# Nanobody variants against a Clostridium head-tail connector protein

Target, the Clostridium head-tail connector protein: MELKDIKEYLRLDPEDIDEDIAVSSFLSAAKSYIFTATGINTELYESLNNEAKELYNLAIKLLVSEWYSNRCVNAVHAAKLSFSLDAILTALETEYWRIKNESRNT

Starting nanobody, numbered sequentially along the chain: QVQLVESGGGSVQAGGSLRLSCAASGYTHGNFDIAWFRQAPGKGDERVAVISRSDGSTNYADSVKGRFTISQDNAKNTVYLQMNSLKPEDTALYYCASVFNFGDRYFVPNWGQGTQVTVSS

Backbone model:
Amino acid sequence: MELKDIKEYLRLDPEDIDEDIAVSSFLSAAKSYIFTATGINTELYESLNNEAKELYNLAIKLLVSEWYSNRCVNAVHAAKLSFSLDAILTALETEYWRIKNESRNT
Amino acid sequence: QVQLVESGGGSVQAGGSLRLSCAASGYTHGNFDIAWFRQAPGKGDERVAVISRSDGSTNYADSVKGRFTISQDNAKNTVYLQMNSLKPEDTALYYCASVFNFGDRYFVPNWGQGTQVTVSS
């Protein structure tokens, strides 16, 4: 998931770079949050099957979209995880544990 | 994912003490902070105490410093808030929350429903 892909999802002009620093920060924060919630980091992402990769990328998009929509509000802490994002993160954590159990057996 | 349940709220006289508990269930793969927030009637949220689950470091709001102590018992997956020398202005709904920090912002992915603390003069 690259900055250009997130900008496309947010419907931002690809040539307008005014918000690139902020959006890049949200992208990095989303990756860090998904690791904390699921155990999946950038290295483990590469070993995911295509369905799990798509779920990971969707979680990134949802997190960044939420934070981008609220970027003009001071320290927002009231946003609850949507039911869809919660389900995606649960499925990703299940996949993390499946991979960990396979690594132990090999 | 983490679920948080608060307990230990109630009514006390000014100068009294209460101990709040925040029981965490579920699993995290990285470090979250755990914080106690309070919301007094007609006011916004105040983050009163924070504990890092990785190294145990703590931080307090000036309004409670020296009176409140946050601590954790990792064996029980529980975070405590010891509140001493309570004042009527400490009356609020107290809730614990997981806090994810990024830059100068934070995100609260999980929080409890809260426990009421009422301090009579």

All structures were computed, and each change in binding reflects a prediction of the variant's interface, not a measurement.

## The binder loops and the target helices

In step 1, the variant carrying Tyr27Asn, Phe100Tyr and Phe107Ile seemed, by prediction, to bind far less strongly than the reference, initially the starting nanobody. In the reference, Tyr27 lay against target Trp97, Phe100 against target Ala29, Ser32 and Tyr33, and Phe107 against target Tyr33, Trp67 and Leu81. The variant could not be placed reliably, but removing two rings and adding a hydroxyl to another may have spoiled the nonpolar packing.

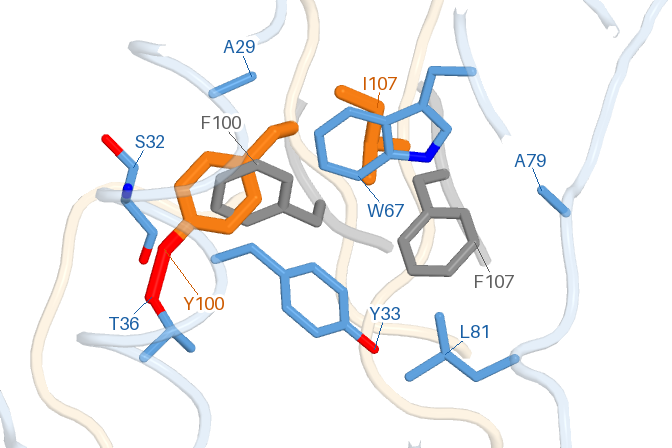
Phe107Ile and Phe100Tyr near target Tyr33, Trp67 and Leu81, with old side chains gray, new ones orange and target residues blue. Here and below, any dashes link polar atoms that lie close in one sampled model; the text goes by what most predictions agree on, which may be fewer bonds.

Step 2 combined Phe100Tyr with Arg105Asn, and the expected effect on affinity was severely detrimental. Binder Arg105 had only grazed target Phe26, Asn70, Arg71, Val73 and Val76. No dependable complex emerged, and suspicion fell on the better-packed position 100, where a hydroxyl might have lacked room or a partner.

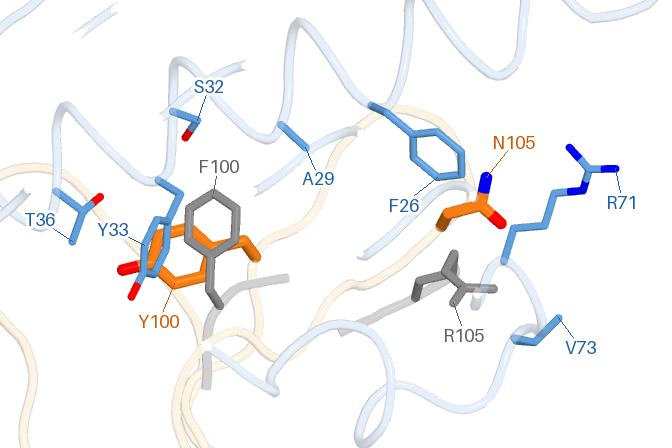
Arg105Asn and Phe100Tyr near target Phe26, Ala29, Tyr33 and Arg71.

Once His29Leu and Phe32Leu were made in step 3, the predicted interaction was undermined. Binder His29 had hydrogen-bonded to target Glu93 and the backbone of Thr36 and Thr38, while binder Phe32 rested on target Tyr33 and Thr36. Leucine offers neither side-chain hydrogen bonds nor a flat ring, although the variant's uncertain placement left the cause open.

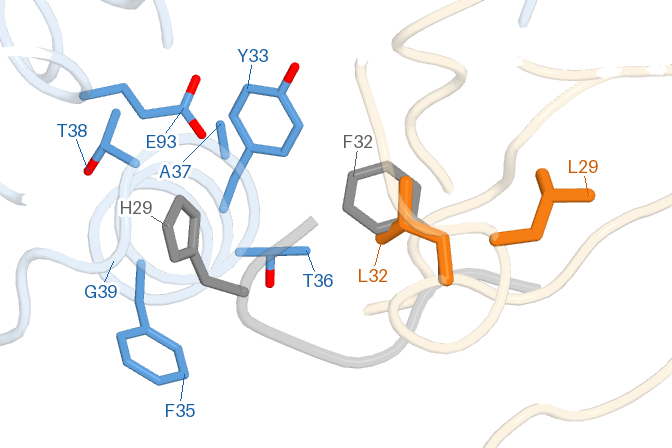
His29Leu and Phe32Leu laid onto the reference pose, near target Tyr33, Thr36 and Glu93.

As far as predicted binding went, Gly30Asp, Phe100Ile and Phe107Trp in step 4 were highly detrimental. Binder Gly30, which had merely brushed target Thr36, acquired a charge, and both phenylalanines facing target Tyr33 changed shape. No binding mode was established; branched isoleucine and bulky tryptophan may both have fitted that surface poorly.

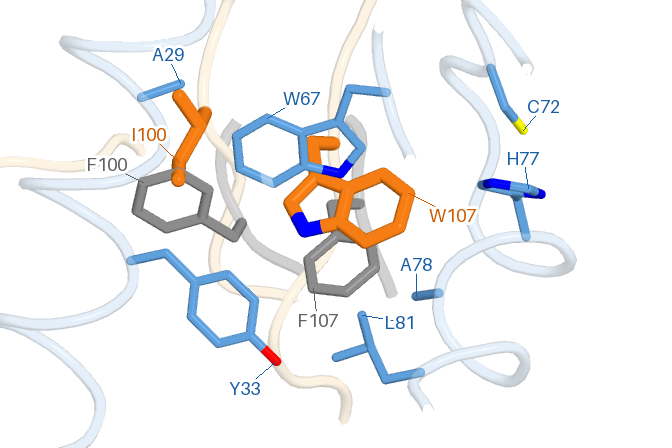
Phe107Trp and Phe100Ile near target Ala29, Tyr33, Trp67 and Leu81.

Bearing His29Phe and Tyr106Asp, the binder of step 5 was predicted to bind much less strongly. Phenylalanine kept a ring at position 29 but lacked histidine's polar nitrogens, and aspartate removed the ring that had covered target Ala75 and His77. The resulting model was too uncertain to separate these effects.

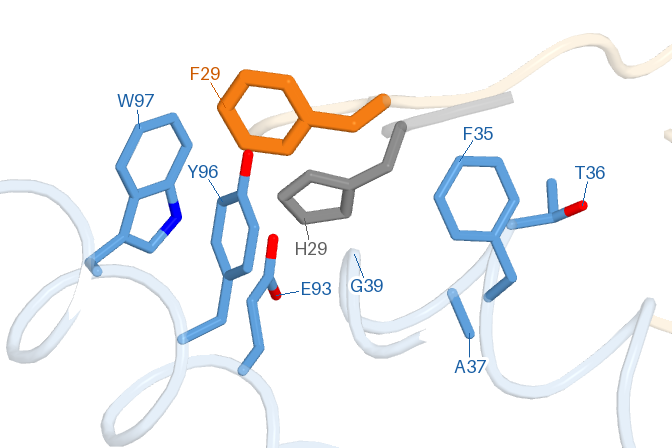
His29Phe laid onto the reference pose, near target Thr36, Glu93 and Trp97.

In step 6, the Tyr27Asn, Arg105Lys and Phe107Asp variant appeared in the modelling to bind far more weakly than the reference. Lysine conserved the charge at a peripheral position, but the rings facing target Trp97 and Trp67 were gone, and the binder found no settled position. Burying a carboxylate among target Tyr33, Trp67 and Leu81 would probably have been costly.

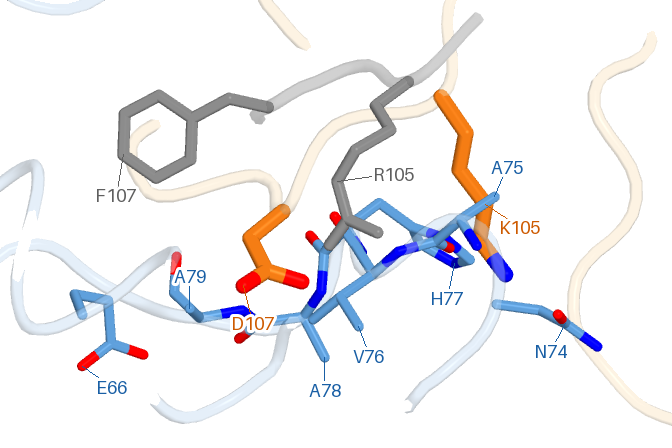
Phe107Asp and Arg105Lys laid onto the reference pose, near target Glu66, Val76 and His77.

For Phe32Val, Phe100Ile and Arg105Tyr in step 7, the computed effect on affinity was strongly detrimental. Both phenylalanines had leaned on target Tyr33, and shorter, branched side chains presumably covered it less well. The model gave no trustworthy evidence that binder Tyr105 compensated.

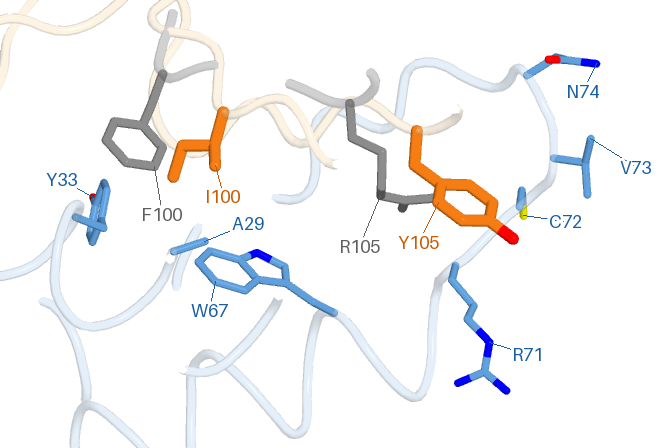
Arg105Tyr and Phe100Ile near target Ala29, Tyr33, Trp67 and Arg71.

With Asn31Val and Phe32Ile in place in step 8, the modelled interaction was greatly undermined, and its geometry was unresolved. Binder Asn31 had only skimmed target Thr36, whereas Phe32 had lain against both Thr36 and Tyr33. The CDR3 loop was unchanged, so altering CDR1 alone sufficed for a large predicted loss.

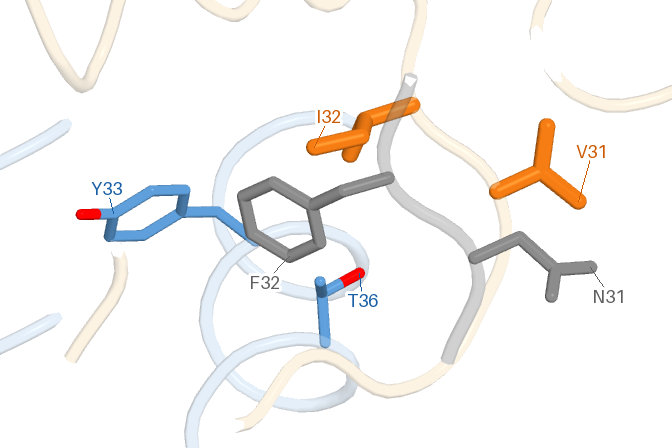
Phe32Ile and Asn31Val beside target Tyr33 and Thr36.

## CDR3 and the target strand

For predicted binding, Tyr106Lys and Val108Ser in step 9 were markedly detrimental. Binder Tyr106 had contacted target Ala75 and His77, and Val108 had sat loosely beside target His77 and Ala79, both in a strand. No credible arrangement was found. Valine favors an extended backbone more than serine does, so loop shape may have mattered.

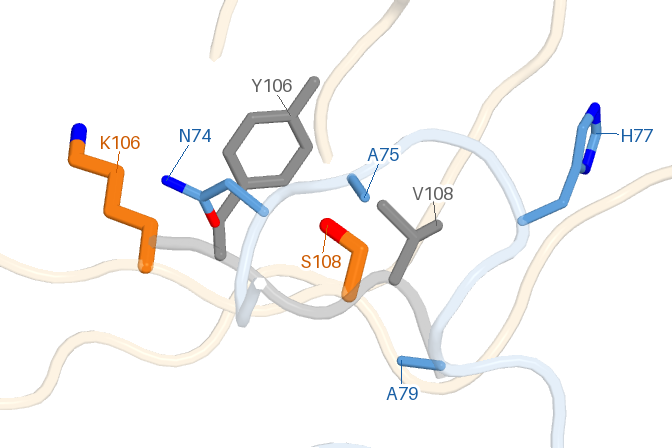
Tyr106Lys and Val108Ser near target Ala75, His77 and Ala79.

Carrying Phe102Tyr, Arg105Trp and Pro109Ile, the binder of step 10 was expected to bind with roughly unchanged strength, and the reference was retained. The pose shifted: position 102 traded target Phe26 and Trp67 for Ser28 and Ser32 while keeping Ala29, and binder Trp105 took up contact with Phe26. Binder Ile109 kept target Tyr33 but not Leu81, and His29 exchanged some of its neighbors. Gains and losses apparently balanced.

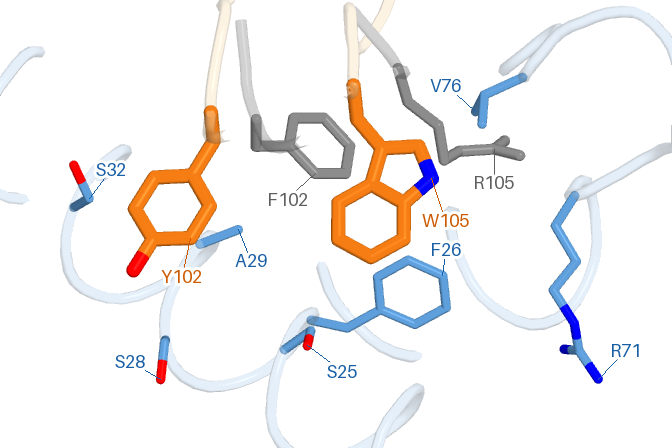
Arg105Trp and Phe102Tyr near target Phe26, Ser28, Ala29 and Ser32.

The Tyr27Phe, Tyr106Gly and Val108Ala variant of step 11 seemed in the prediction to bind far less strongly than the reference. Position 27, which had faced target Trp97, lost only a hydroxyl, while the side chains beside target His77 were removed or shortened. The docking was indeterminate, perhaps because CDR3 had become more flexible.

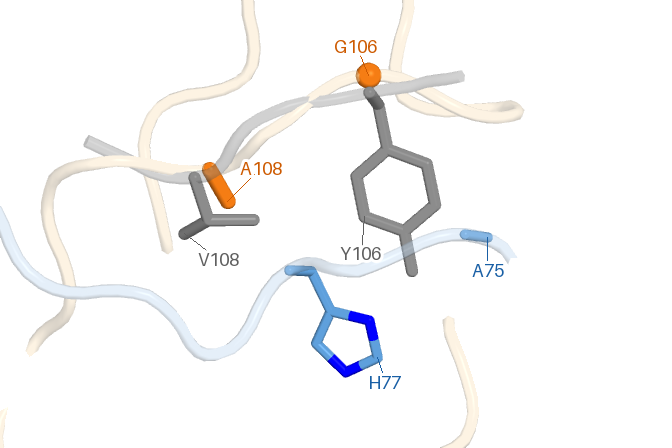
Tyr106Gly and Val108Ala laid onto the reference pose, near target Ala75 and His77.

## CDR1 and the helix bearing Asp86 and Glu93

Step 12 introduced Thr28Tyr and His29Val, whose predicted effect on affinity was beneficial; this variant became the reference. Binder Thr28 had scarcely reached target Thr36, but the longer tyrosine lay against target Ala37 and Leu89 and hydrogen-bonded to Asp86. Binder Val29 kept no consistent contact, so the histidine's network was evidently dispensable here. Binder Asn31 gained a hydrogen bond to the backbone of target Thr36, and Pro109 a backbone bond with target Leu81.

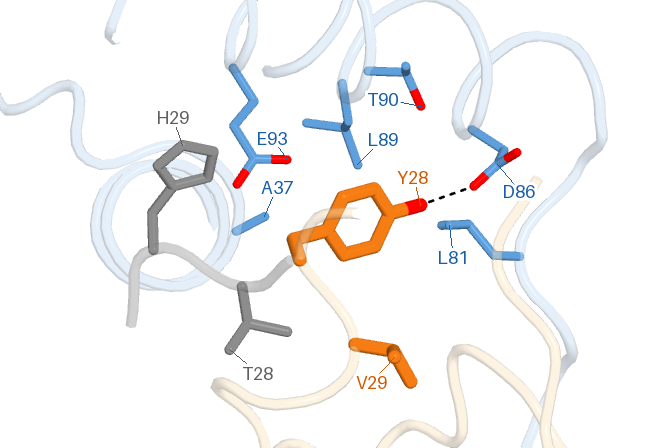
His29Val and Thr28Tyr near target Ala37, Asp86 and Leu89, with the old binder laid onto the new pose.

Once Tyr27Trp, Val29His and Tyr106Gln were added in step 13, the computed interaction was strengthened, and all three were carried into the new reference. Position 27 moved from target Thr90 and Glu93 to the nonpolar Leu81, and the restored His29 only lightly met target Glu93 and Trp97. Binder Tyr106 had hydrogen-bonded to the backbone of target Val76; Gln106 instead paired backbone to backbone with target Ala75 and His77, as binder Val108 now did with His77 and Ala79. This strand-like pairing plausibly outweighed the lost hydrogen bonds from binder Arg105 to target Asn70 and from Pro109 to target Leu81.

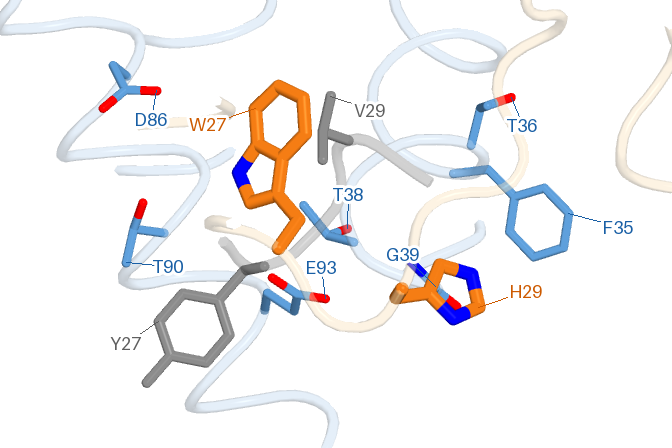
Tyr27Trp and Val29His near target Thr36, Asp86, Thr90 and Glu93.

In terms of modelled binding, Tyr28Asn, Phe107Tyr and Pro109Phe in step 14 were severely detrimental. Position 28, by then bonded through its backbone to target Glu93, instead touched Trp97 as the binder moved. Binder Tyr107 left target Tyr33 and Leu81 for Phe26 and Ala29, and Phe109 occupied target Tyr33, Thr36 and Ala37. Binder Phe32 lost those same residues, which suggested that the new ring had displaced it.

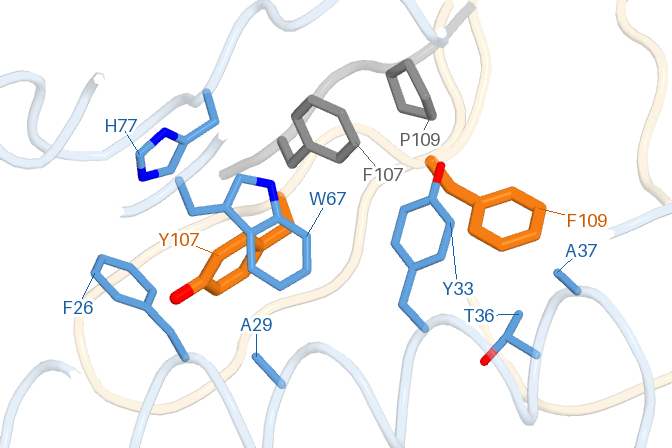
Phe107Tyr and Pro109Phe near target Phe26, Tyr33, Thr36 and Trp67.

Bearing Tyr28Thr and His29Phe, the binder of step 15 was predicted to bind much less strongly and could not be positioned with confidence. In the reference, Tyr28 bonded to target Glu93 through its backbone and His29 was marginal, so the contacts did not explain a loss this large.

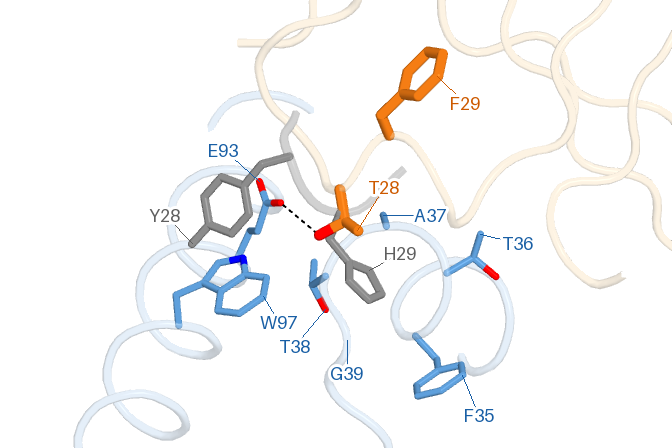
Tyr28Thr and His29Phe near target Thr36, Glu93 and Trp97.

## The Tyr33 patch and the strand edge

In step 16, the Phe32Tyr and Phe100Val variant appeared, as modelled, to bind far more weakly than the reference. Binder Phe32 had covered target Tyr33, Thr36 and Ala37, and Phe100 had spanned target Ala29, Ser32, Tyr33 and Trp67. No reliable complex formed; valine was probably too short for that span, and the added hydroxyl may have crowded the target helix.

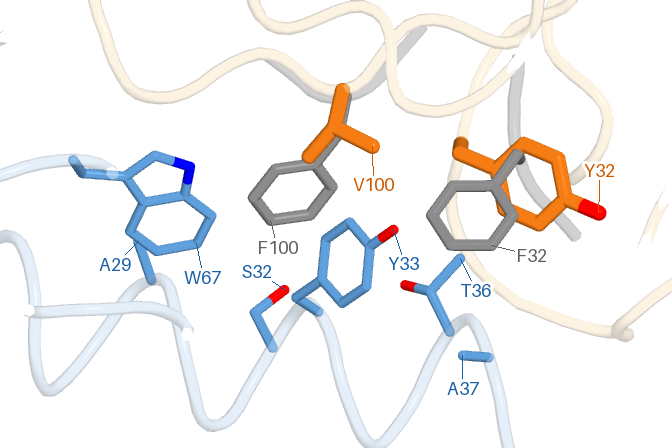
Phe100Val and Phe32Tyr laid onto the reference pose, near target Ala29, Tyr33, Thr36 and Trp67.

For Gln106Glu, Phe107Leu and Val108Tyr in step 17, the expected effect on affinity was strongly detrimental. This binder segment had paired with the target strand while Phe107 lay among target Tyr33, Trp67, His77 and Leu81. The new charge, missing ring or added bulk could each have disturbed that arrangement, and the variant's placement remained doubtful.

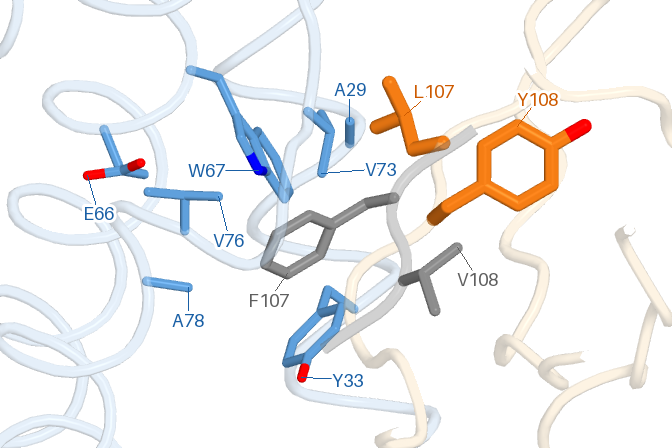
Phe107Leu and Val108Tyr near target Tyr33, Trp67, Val76 and Ala78.

## The interface as a whole

The best design was that of step 13, which differed from the start by Tyr27Trp, Thr28Tyr and Tyr106Gln. It was predicted to bind far better than the start, with moderate confidence in its interface.

Final sequence: QVQLVESGGGSVQAGGSLRLSCAASGWYHGNFDIAWFRQAPGKGDERVAVISRSDGSTNYADSVKGRFTISQDNAKNTVYLQMNSLKPEDTALYYCASVFNFGDRQFVPNWGQGTQVTVSS

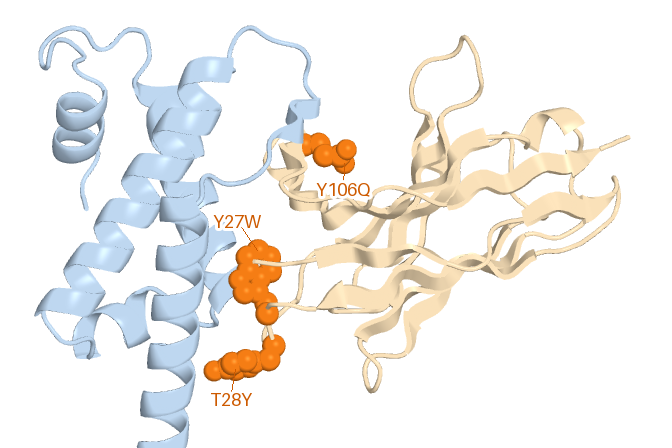
The final complex, with the target pale blue, the binder pale orange and side chains that differ from the start as orange spheres.

The predictions favored phenylalanine at binder positions 32, 100 and 107, clustered around target Tyr33 and reaching Ala37, Trp67 and Leu81. Every variant that altered one of them lost predicted affinity, whether the replacement was aliphatic, charged or a larger aromatic. Because replacements always came in groups, these preferences were inferences.

They also favored backbone pairing along target Ala75 to Ala79, with neutral Gln106 and branched Val108 in the binder, followed by binder Asn110 and Trp111 against target Lys80. Charged residues or glycine at 106, and serine, alanine or tyrosine at 108, appeared only in variants predicted to be weaker.

In CDR1, the predictions favored the large aromatics Trp27, against target Leu81, and Tyr28, with either histidine or valine at 29. Binder positions 102, 105 and 109 tolerated one joint change, provided perhaps that the region near target Phe26 stayed covered. Within this series, the changes to avoid were asparagine at 27 or 28, phenylalanine at 29 or 109, and any disturbance of the phenylalanine cluster.